A minibinder against BrxF

The surface we are looking at belongs to BrxF, a P-loop-containing protein of the BREX-3 system from Thermotogae. It is a patch of helices and loops where hydrophobic side chains lie among charged ones, and a 63-residue minibinder covers it with three helices.

Here is the target: MRNLVKGDYSFIRNSLFERLQGKEPGLLLLAGGNDQERSSLMNDVANELNAEVLNLNFVLSKEMKTLSMNERPLRASRFLSELVNSRELLLLDHIEILFEPQLKLLPIQILRKAARTTPIIANWPGSIENEFAIYAQRGHPEFMEVRLDSEIIFKIE

And here is the starting binder: MTEEEREEARIEVILEATKEEFKKRGIPFDPDPSLTTPQAKLAQLLSGPYSKLVRKIVFKVHD

Co-folded model of the target and the binder:
Amino acid sequence: MRNLVKGDYSFIRNSLFERLQGKEPGLLLLAGGNDQERSSLMNDVANELNAEVLNLNFVLSKEMKTLSMNERPLRASRFLSELVNSRELLLLDHIEILFEPQLKLLPIQILRKAARTTPIIANWPGSIENEFAIYAQRGHPEFMEVRLDSEIIFKIE
Amino acid sequence: MTEEEREEARIEVILEATKEEFKKRGIPFDPDPSLTTPQAKLAQLLSGPYSKLVRKIVFKVHD
Repeated sequence: MRNLVKGDYSFIRNSLFERLQGKEPGLLLLAGGNDQERSSLMNDVANELNAEVLNLNFVLSKEMKTLSMNERPLRASRFLSELVNSRELLLLDHIEILFEPQLKLLPIQILRKAARTTPIIANWPGSIENEFAIYAQRGHPEFMEVRLDSEIIFKIE
Repeated sequence: MTEEEREEARIEVILEATKEEFKKRGIPFDPDPSLTTPQAKLAQLLSGPYSKLVRKIVFKVHD
């Protein structure tokens, strides 16, 4: 896979930092290791870039808690667009809420769209197998399997 | 009551509902005692192993 960078924690941290310094638009996924390692790595990189890591489960839940079920899909989509427009760089952690069926989002597609104008690094909660991003298990309401194309994968091993 | 105070009150309702649901399921409700705000406590819960359940409670409290 030509868009896969893999190595230990330090190698991935340094590689991701160098990539994000250029501020080139595009969707990057942080994968592998365990949840704590990926979050720690995100925080390390954010600190060096003097940037904020957004907890998407939290910020999007805050937007949704005052809305009825029918209001949530459009408002979730608008909120994500507003995040992109307000920042030159997005560092997203805890993105599982994007898979919530009630929000009717296509998680990878919405991130790709946002990444056309803004560099985005997202902590990937699922797995990356071959050229596929996979979340949850087949049969589960949140299941997703999407072929990756131009995304760059930073995998901690 | 300010918008900030309303926000905190809503989050406190969510935290109490989460505590009750965890009790029903036998899940320890043990937020980090160093967290001093309702917002930080909710953010921690939404980052943990039961984040999906917590998210469902967030969506349910308004509905």

Nothing here is measured: the structures are predicted, and each effect comes from comparing computed interfaces. Every step modifies the baseline, the best design so far, and only improvements are carried forward. Substitutions are always in the binder, and the residues they contact are the target's.

Step 1. With Phe59Ile, predicted affinity drops sharply. Phe59, on helix 3, nestles among the target's Met64, Arg72, Ile97, Glu100, Gln102 and Leu103, with a backbone hydrogen bond to Arg72. The variant cannot be placed reliably. Isoleucine is hydrophobic too, so this pocket probably needs the reach and flat face of the ring.

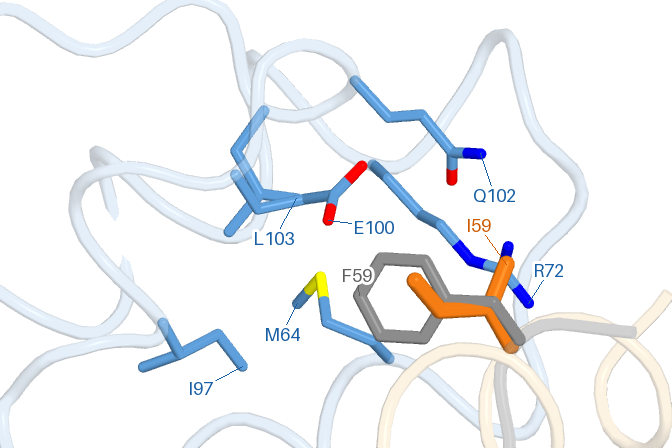
Phe59Ile laid onto the earlier pose near Met64, Arg72 and Ile97, with the old side chain gray, the new one orange and target residues blue. Here and below, any dashes link polar atoms that lie close in one sampled model; only those that persist from model to model count as bonds in the text.

Step 2. The Lys52Arg variant looks like a much better binder than the baseline in the prediction. On helix 3, lysine forms a salt bridge with Glu142 and a hydrogen bond with His140. Arginine keeps the bridge and trades the hydrogen bond for packing against both residues. Its broad guanidinium group may suit this particular arrangement. We carry Arg52 forward.

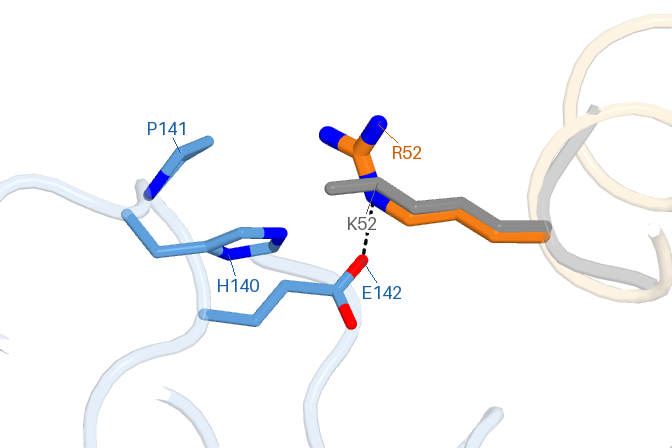
Lys52Arg beside the target's His140, Pro141 and Glu142.

Step 3. The computed effect of Arg52Lys with Phe59Asp is severely detrimental, and no dependable pose emerges. We undo the previous gain while putting a short, charged side chain into a partly hydrophobic pocket beside Glu100. Either could hurt.

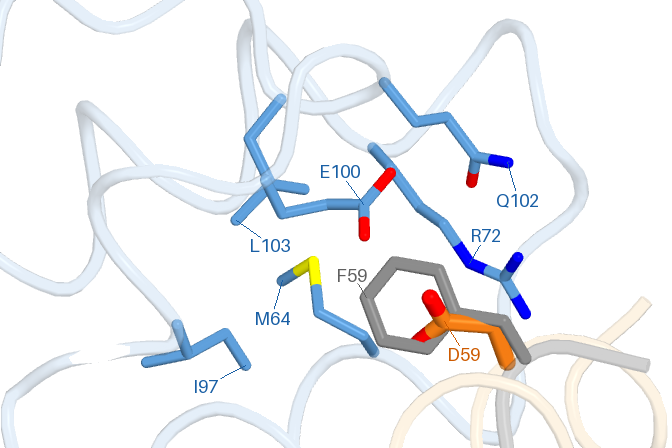
Phe59Asp laid onto the earlier pose, near Met64, Ile97 and Glu100.

Step 4. On this prediction, Leu46Phe with His62Leu would make binding far weaker. Leu46, on helix 2, rests against Asn57 and Phe58, with a backbone hydrogen bond to Asn57. His62, in the terminal loop, lies along Lys65, Thr66 and Leu67 and hydrogen-bonds to the Thr66 backbone. The variant's placement is uncertain, so crowding at 46 and a lost hydrogen bond at 62 are only possibilities.

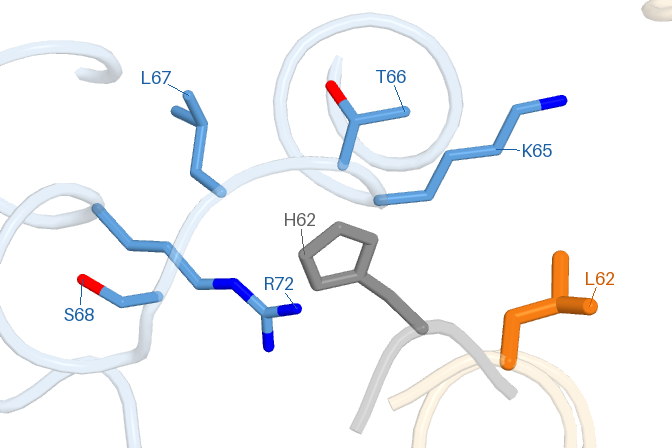
His62Leu beside Lys65, Thr66 and Leu67.

Step 5. The variant with Arg10Thr and Ser47Leu is predicted to engage the target much less strongly than the baseline. Arg10, on helix 1, leans on Lys65 and Thr66, despite sharing the lysine's charge. Ser47, on helix 2, hydrogen-bonds to Asn55 and touches His94. Threonine has less reach and leucine lacks the hydroxyl, but without a trustworthy pose we cannot apportion blame.

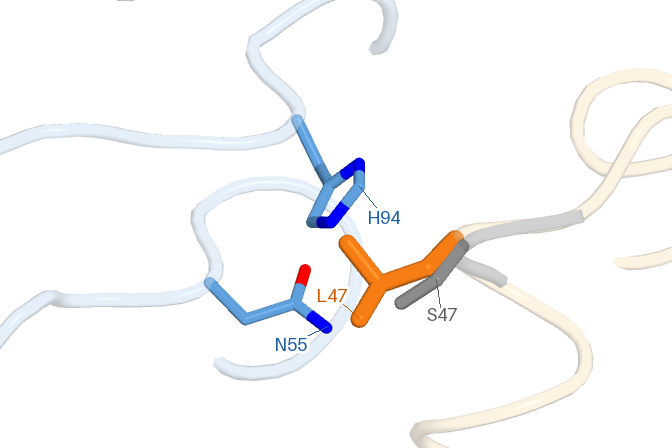
Ser47Leu laid onto the earlier pose, near Asn55 and His94.

Step 6. Introduced into the baseline, Leu42Ala with Arg52Lys produces a large predicted loss in binding. Leu42, on helix 2, helps cover the target's Phe58, which alanine may be too short to do. We also give up arginine's packing on His140 and Glu142, and the complex is too uncertain to separate the effects.

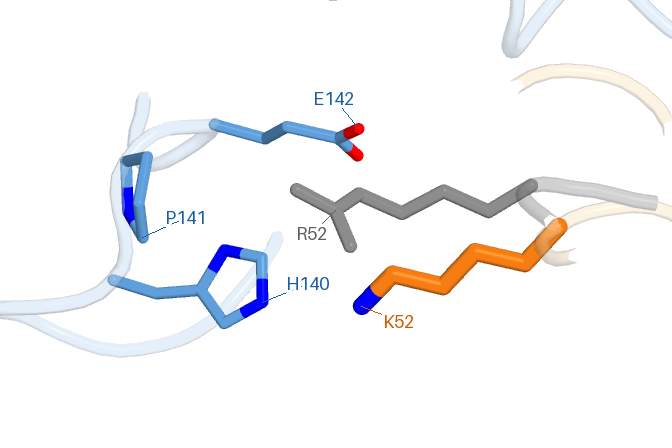
Arg52Lys beside His140, Pro141 and Glu142.

Step 7. With Leu46Pro, affinity will probably stay about where it is. Position 46 leaves Asn57 and Phe58 and merely grazes His94, as the binder shifts its pose. The binder's Glu7 and Ile11 now reach Phe58, while Glu7 and Arg10 lose their contacts with Lys65. The new arrangement may compensate for the missing leucine, but we keep Leu46.

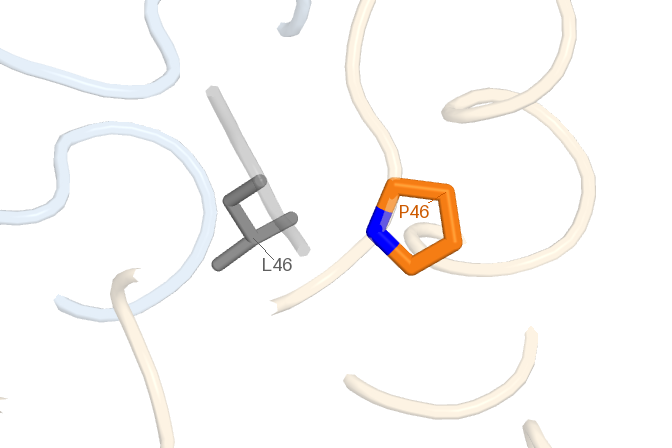
Leu46Pro, with the old binder laid onto the new pose and no target residue near enough to draw.

Step 8. The variant with Leu46Tyr and Phe59Gln looks, by prediction, like a far worse binder than the baseline. It has no convincing pose. We have added bulk beside Asn57 and Phe58 and replaced the pocket's ring with a polar amide, and both may contribute.

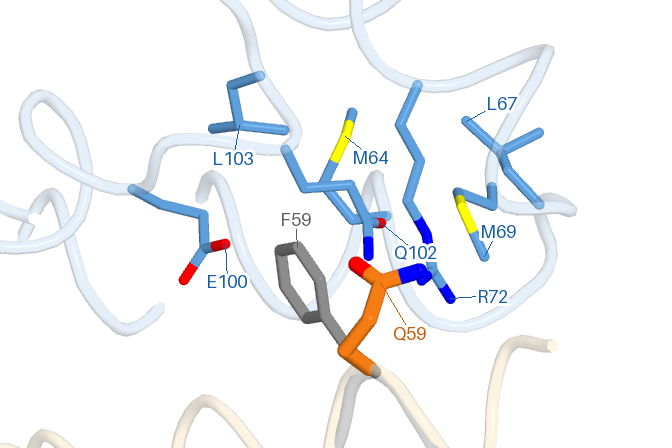
Phe59Gln laid onto the earlier pose, near Met64, Arg72 and Leu103.

Step 9. The modelled effect of Gln39Met with Leu46Asp is strongly detrimental. Gln39 and Leu46 both pack from helix 2 onto Phe58, and the variant finds no reliable placement. Aspartate seems a poor partner for that aromatic face, though we cannot clear the methionine.

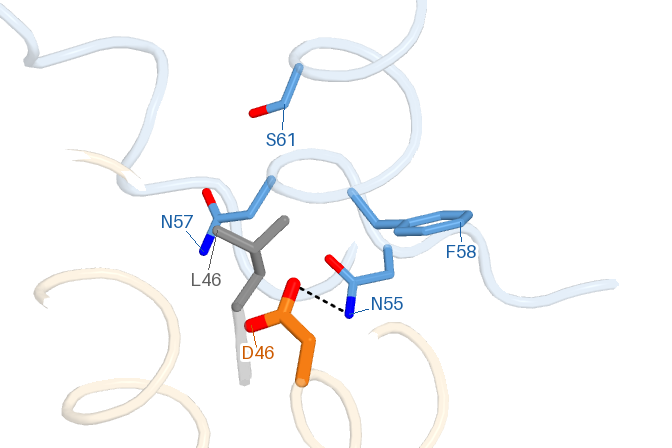
Leu46Asp beside Asn57, Phe58 and Ser61.

Step 10. On this prediction, Arg10Glu with Arg55Ile would make binding stronger. Glu10 still packs on Lys65 and Thr66, and turns a like-charge encounter with Lys65 into a salt bridge. On helix 3, Ile55 gives up arginine's bridges to Glu100 and Glu142, but keeps the packing on Ile97 and Glu100 and adds Glu96. The binder's Lys56 now pairs with Glu142, and Arg52 moves from His140 to Glu96. Charge matching and hydrophobic packing may both help, and both substitutions join the baseline.

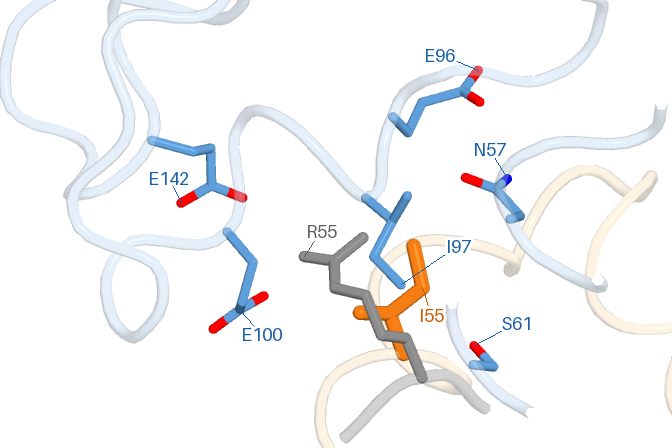
Arg55Ile among Glu96, Ile97, Glu100 and Glu142.

Step 11. The Leu46Ala variant is expected to engage the target far less strongly than the baseline. Alanine retains the backbone hydrogen bond to Asn57 and still touches Asn57 and Phe58, so the contacts alone don't explain the loss. Presumably, while the binder holds this pose, a methyl group fills too little space.

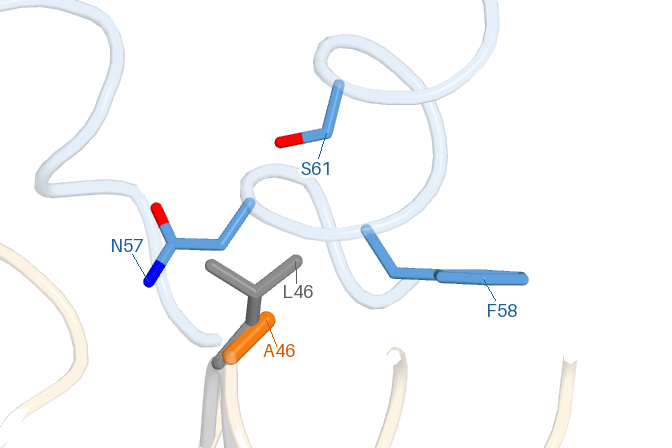
Leu46Ala beside Asn57, Phe58 and Ser61.

Step 12. Introduced together, Ser47Asp and Ser51Asn produce a large predicted loss in binding. Asp47 hydrogen-bonds to His94, where serine bonds to Asn55. On helix 3, Ser51 only brushes Asn57 and Glu96, whereas Asn51 packs on Glu96 and hydrogen-bonds to it. These new bonds may not repay the cost of shielding larger polar groups from water.

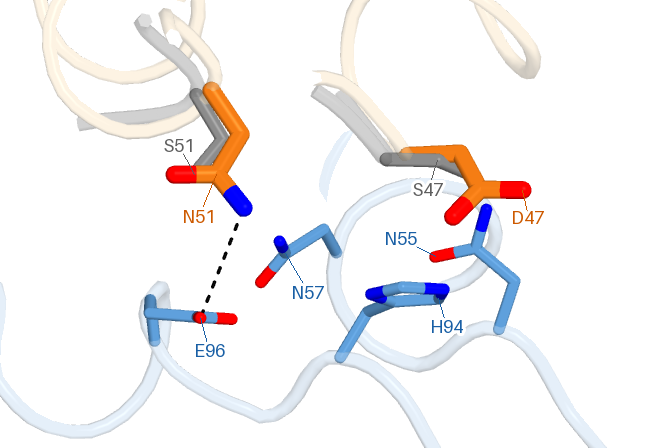
Ser47Asp and Ser51Asn near Asn55, His94 and Glu96.

Step 13. With Glu10Ile and Phe59Gln, affinity will probably fall steeply. Ile10 loses the Lys65 salt bridge and makes no lasting contact, while Gln59 only skims the pocket, out of touch with Met64 and Ile97. The binder's Ile11 and Ile14 also leave Lys65, suggesting that the interface loosens in both places.

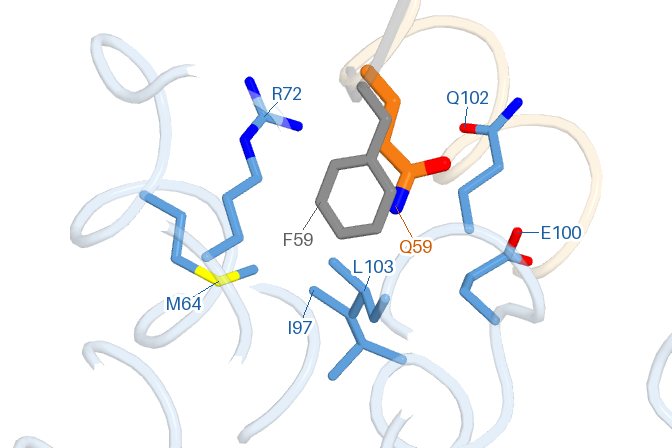
Phe59Gln with Met64, Arg72, Ile97 and Leu103.

Step 14. The variant with Ala43Glu and His62Phe looks like a better binder than the baseline in the prediction. On helix 2, Glu43 packs on Phe58, as alanine does. Phe62 keeps histidine's packing on Lys65 and Thr66 but gives up its hydrogen bonds to the backbone of Thr66 and Leu67. The binder's Glu7 loses its bridge to Lys62 and settles against Lys65. Larger side chains may cover more surface, though the contacts offer no clear explanation. We carry both forward.

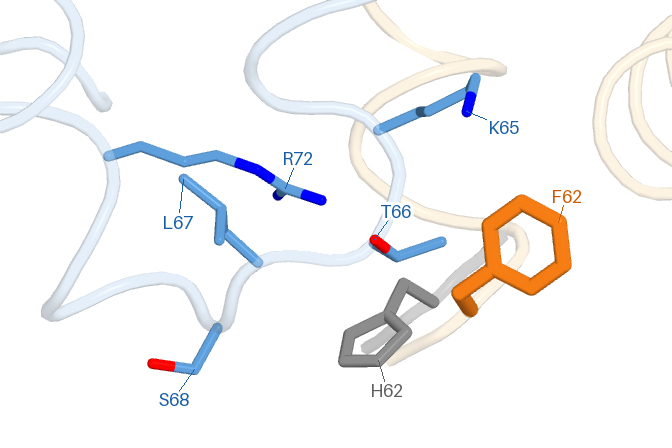
His62Phe beside Lys65, Thr66 and Leu67.

Step 15. The computed effect of Leu46Tyr alone is detrimental. Tyrosine keeps leucine's contacts with Asn57 and Phe58, and adds packing and a hydrogen bond with Ser61. But the binder's Glu43 comes off Phe58, and helix 1 loses some packing on Lys65 and Thr66. The bulkier ring may nudge its neighbors out of place.

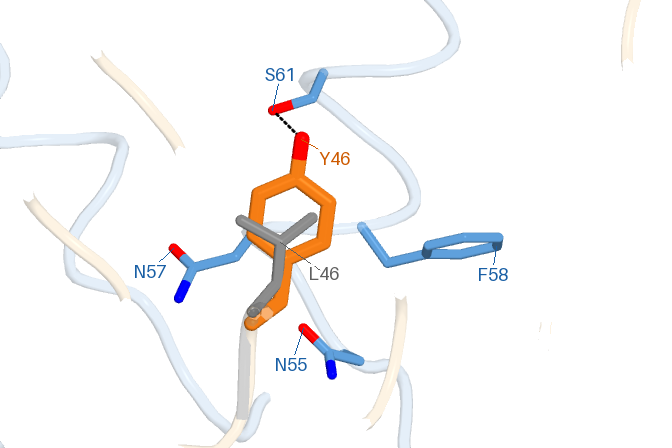
Leu46Tyr beside Asn57, Phe58 and Ser61.

Step 16. On this prediction, Arg52Lys would make binding essentially no different. Arg52 by now packs on Glu96 and hydrogen-bonds to Tyr135. Lysine keeps the packing and exchanges that bond for a salt bridge with Glu142. Arginine's earlier advantage therefore seems to depend on its surroundings. Arg52 stays.

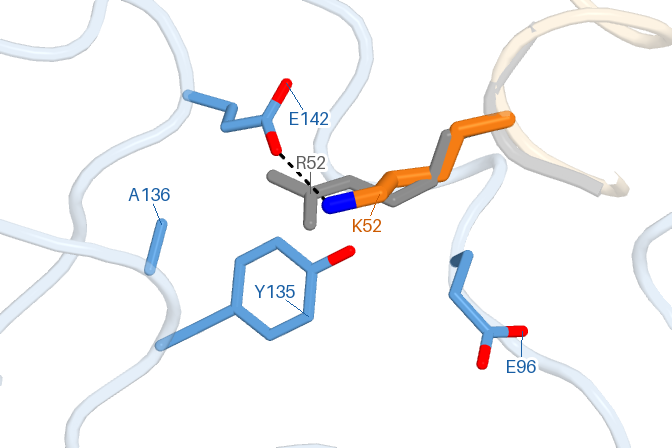
Arg52Lys near Glu96, Tyr135 and Glu142.

The best design overall is the one from step 14, carrying Arg10Glu, Ala43Glu, Lys52Arg, Arg55Ile and His62Phe. It is predicted to bind far better than the start, with a confidently modelled interface.

Its sequence is: MTEEEREEAEIEVILEATKEEFKKRGIPFDPDPSLTTPQAKLEQLLSGPYSRLVIKIVFKVFD

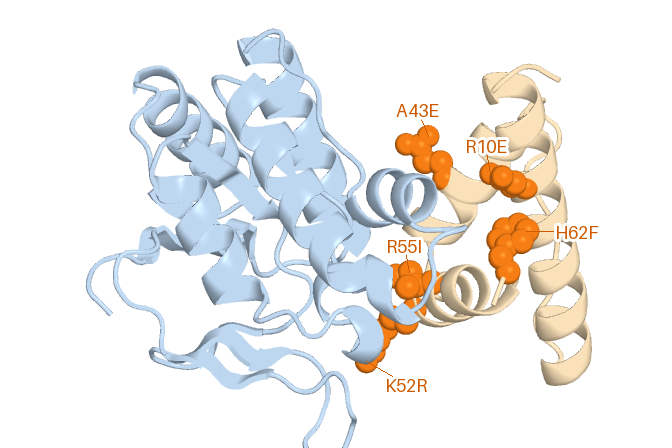
The final complex, with the target pale blue, the binder pale orange and side chains that differ from the start as orange spheres.

So what does this target want? The predictions favor phenylalanine at binder position 59, filling the pocket lined by the target's Met64, Ile97 and Leu103. They favor leucine at 46 against the target's Asn57 and Phe58, supported by Leu42 and a small, polar Ser47. Around the target's Lys65, they favor the binder's acidic Glu7 and Glu10, with hydrophobic Ile11, Ile14, Val58 and Phe62. Toward the target's acidic Glu96, Glu100 and Glu142, they favor basic side chains at 52 and 56, with isoleucine at 55 against Ile97. Glu10 with Ile55, and Glu43 with Phe62, are supported only as pairs.

The predictions argue against smaller or polar residues at 59, and against alanine or aromatic bulk at 46, where proline breaks even only with a shifted pose. They also caution us against adding hydrogen bonds at the expense of fit.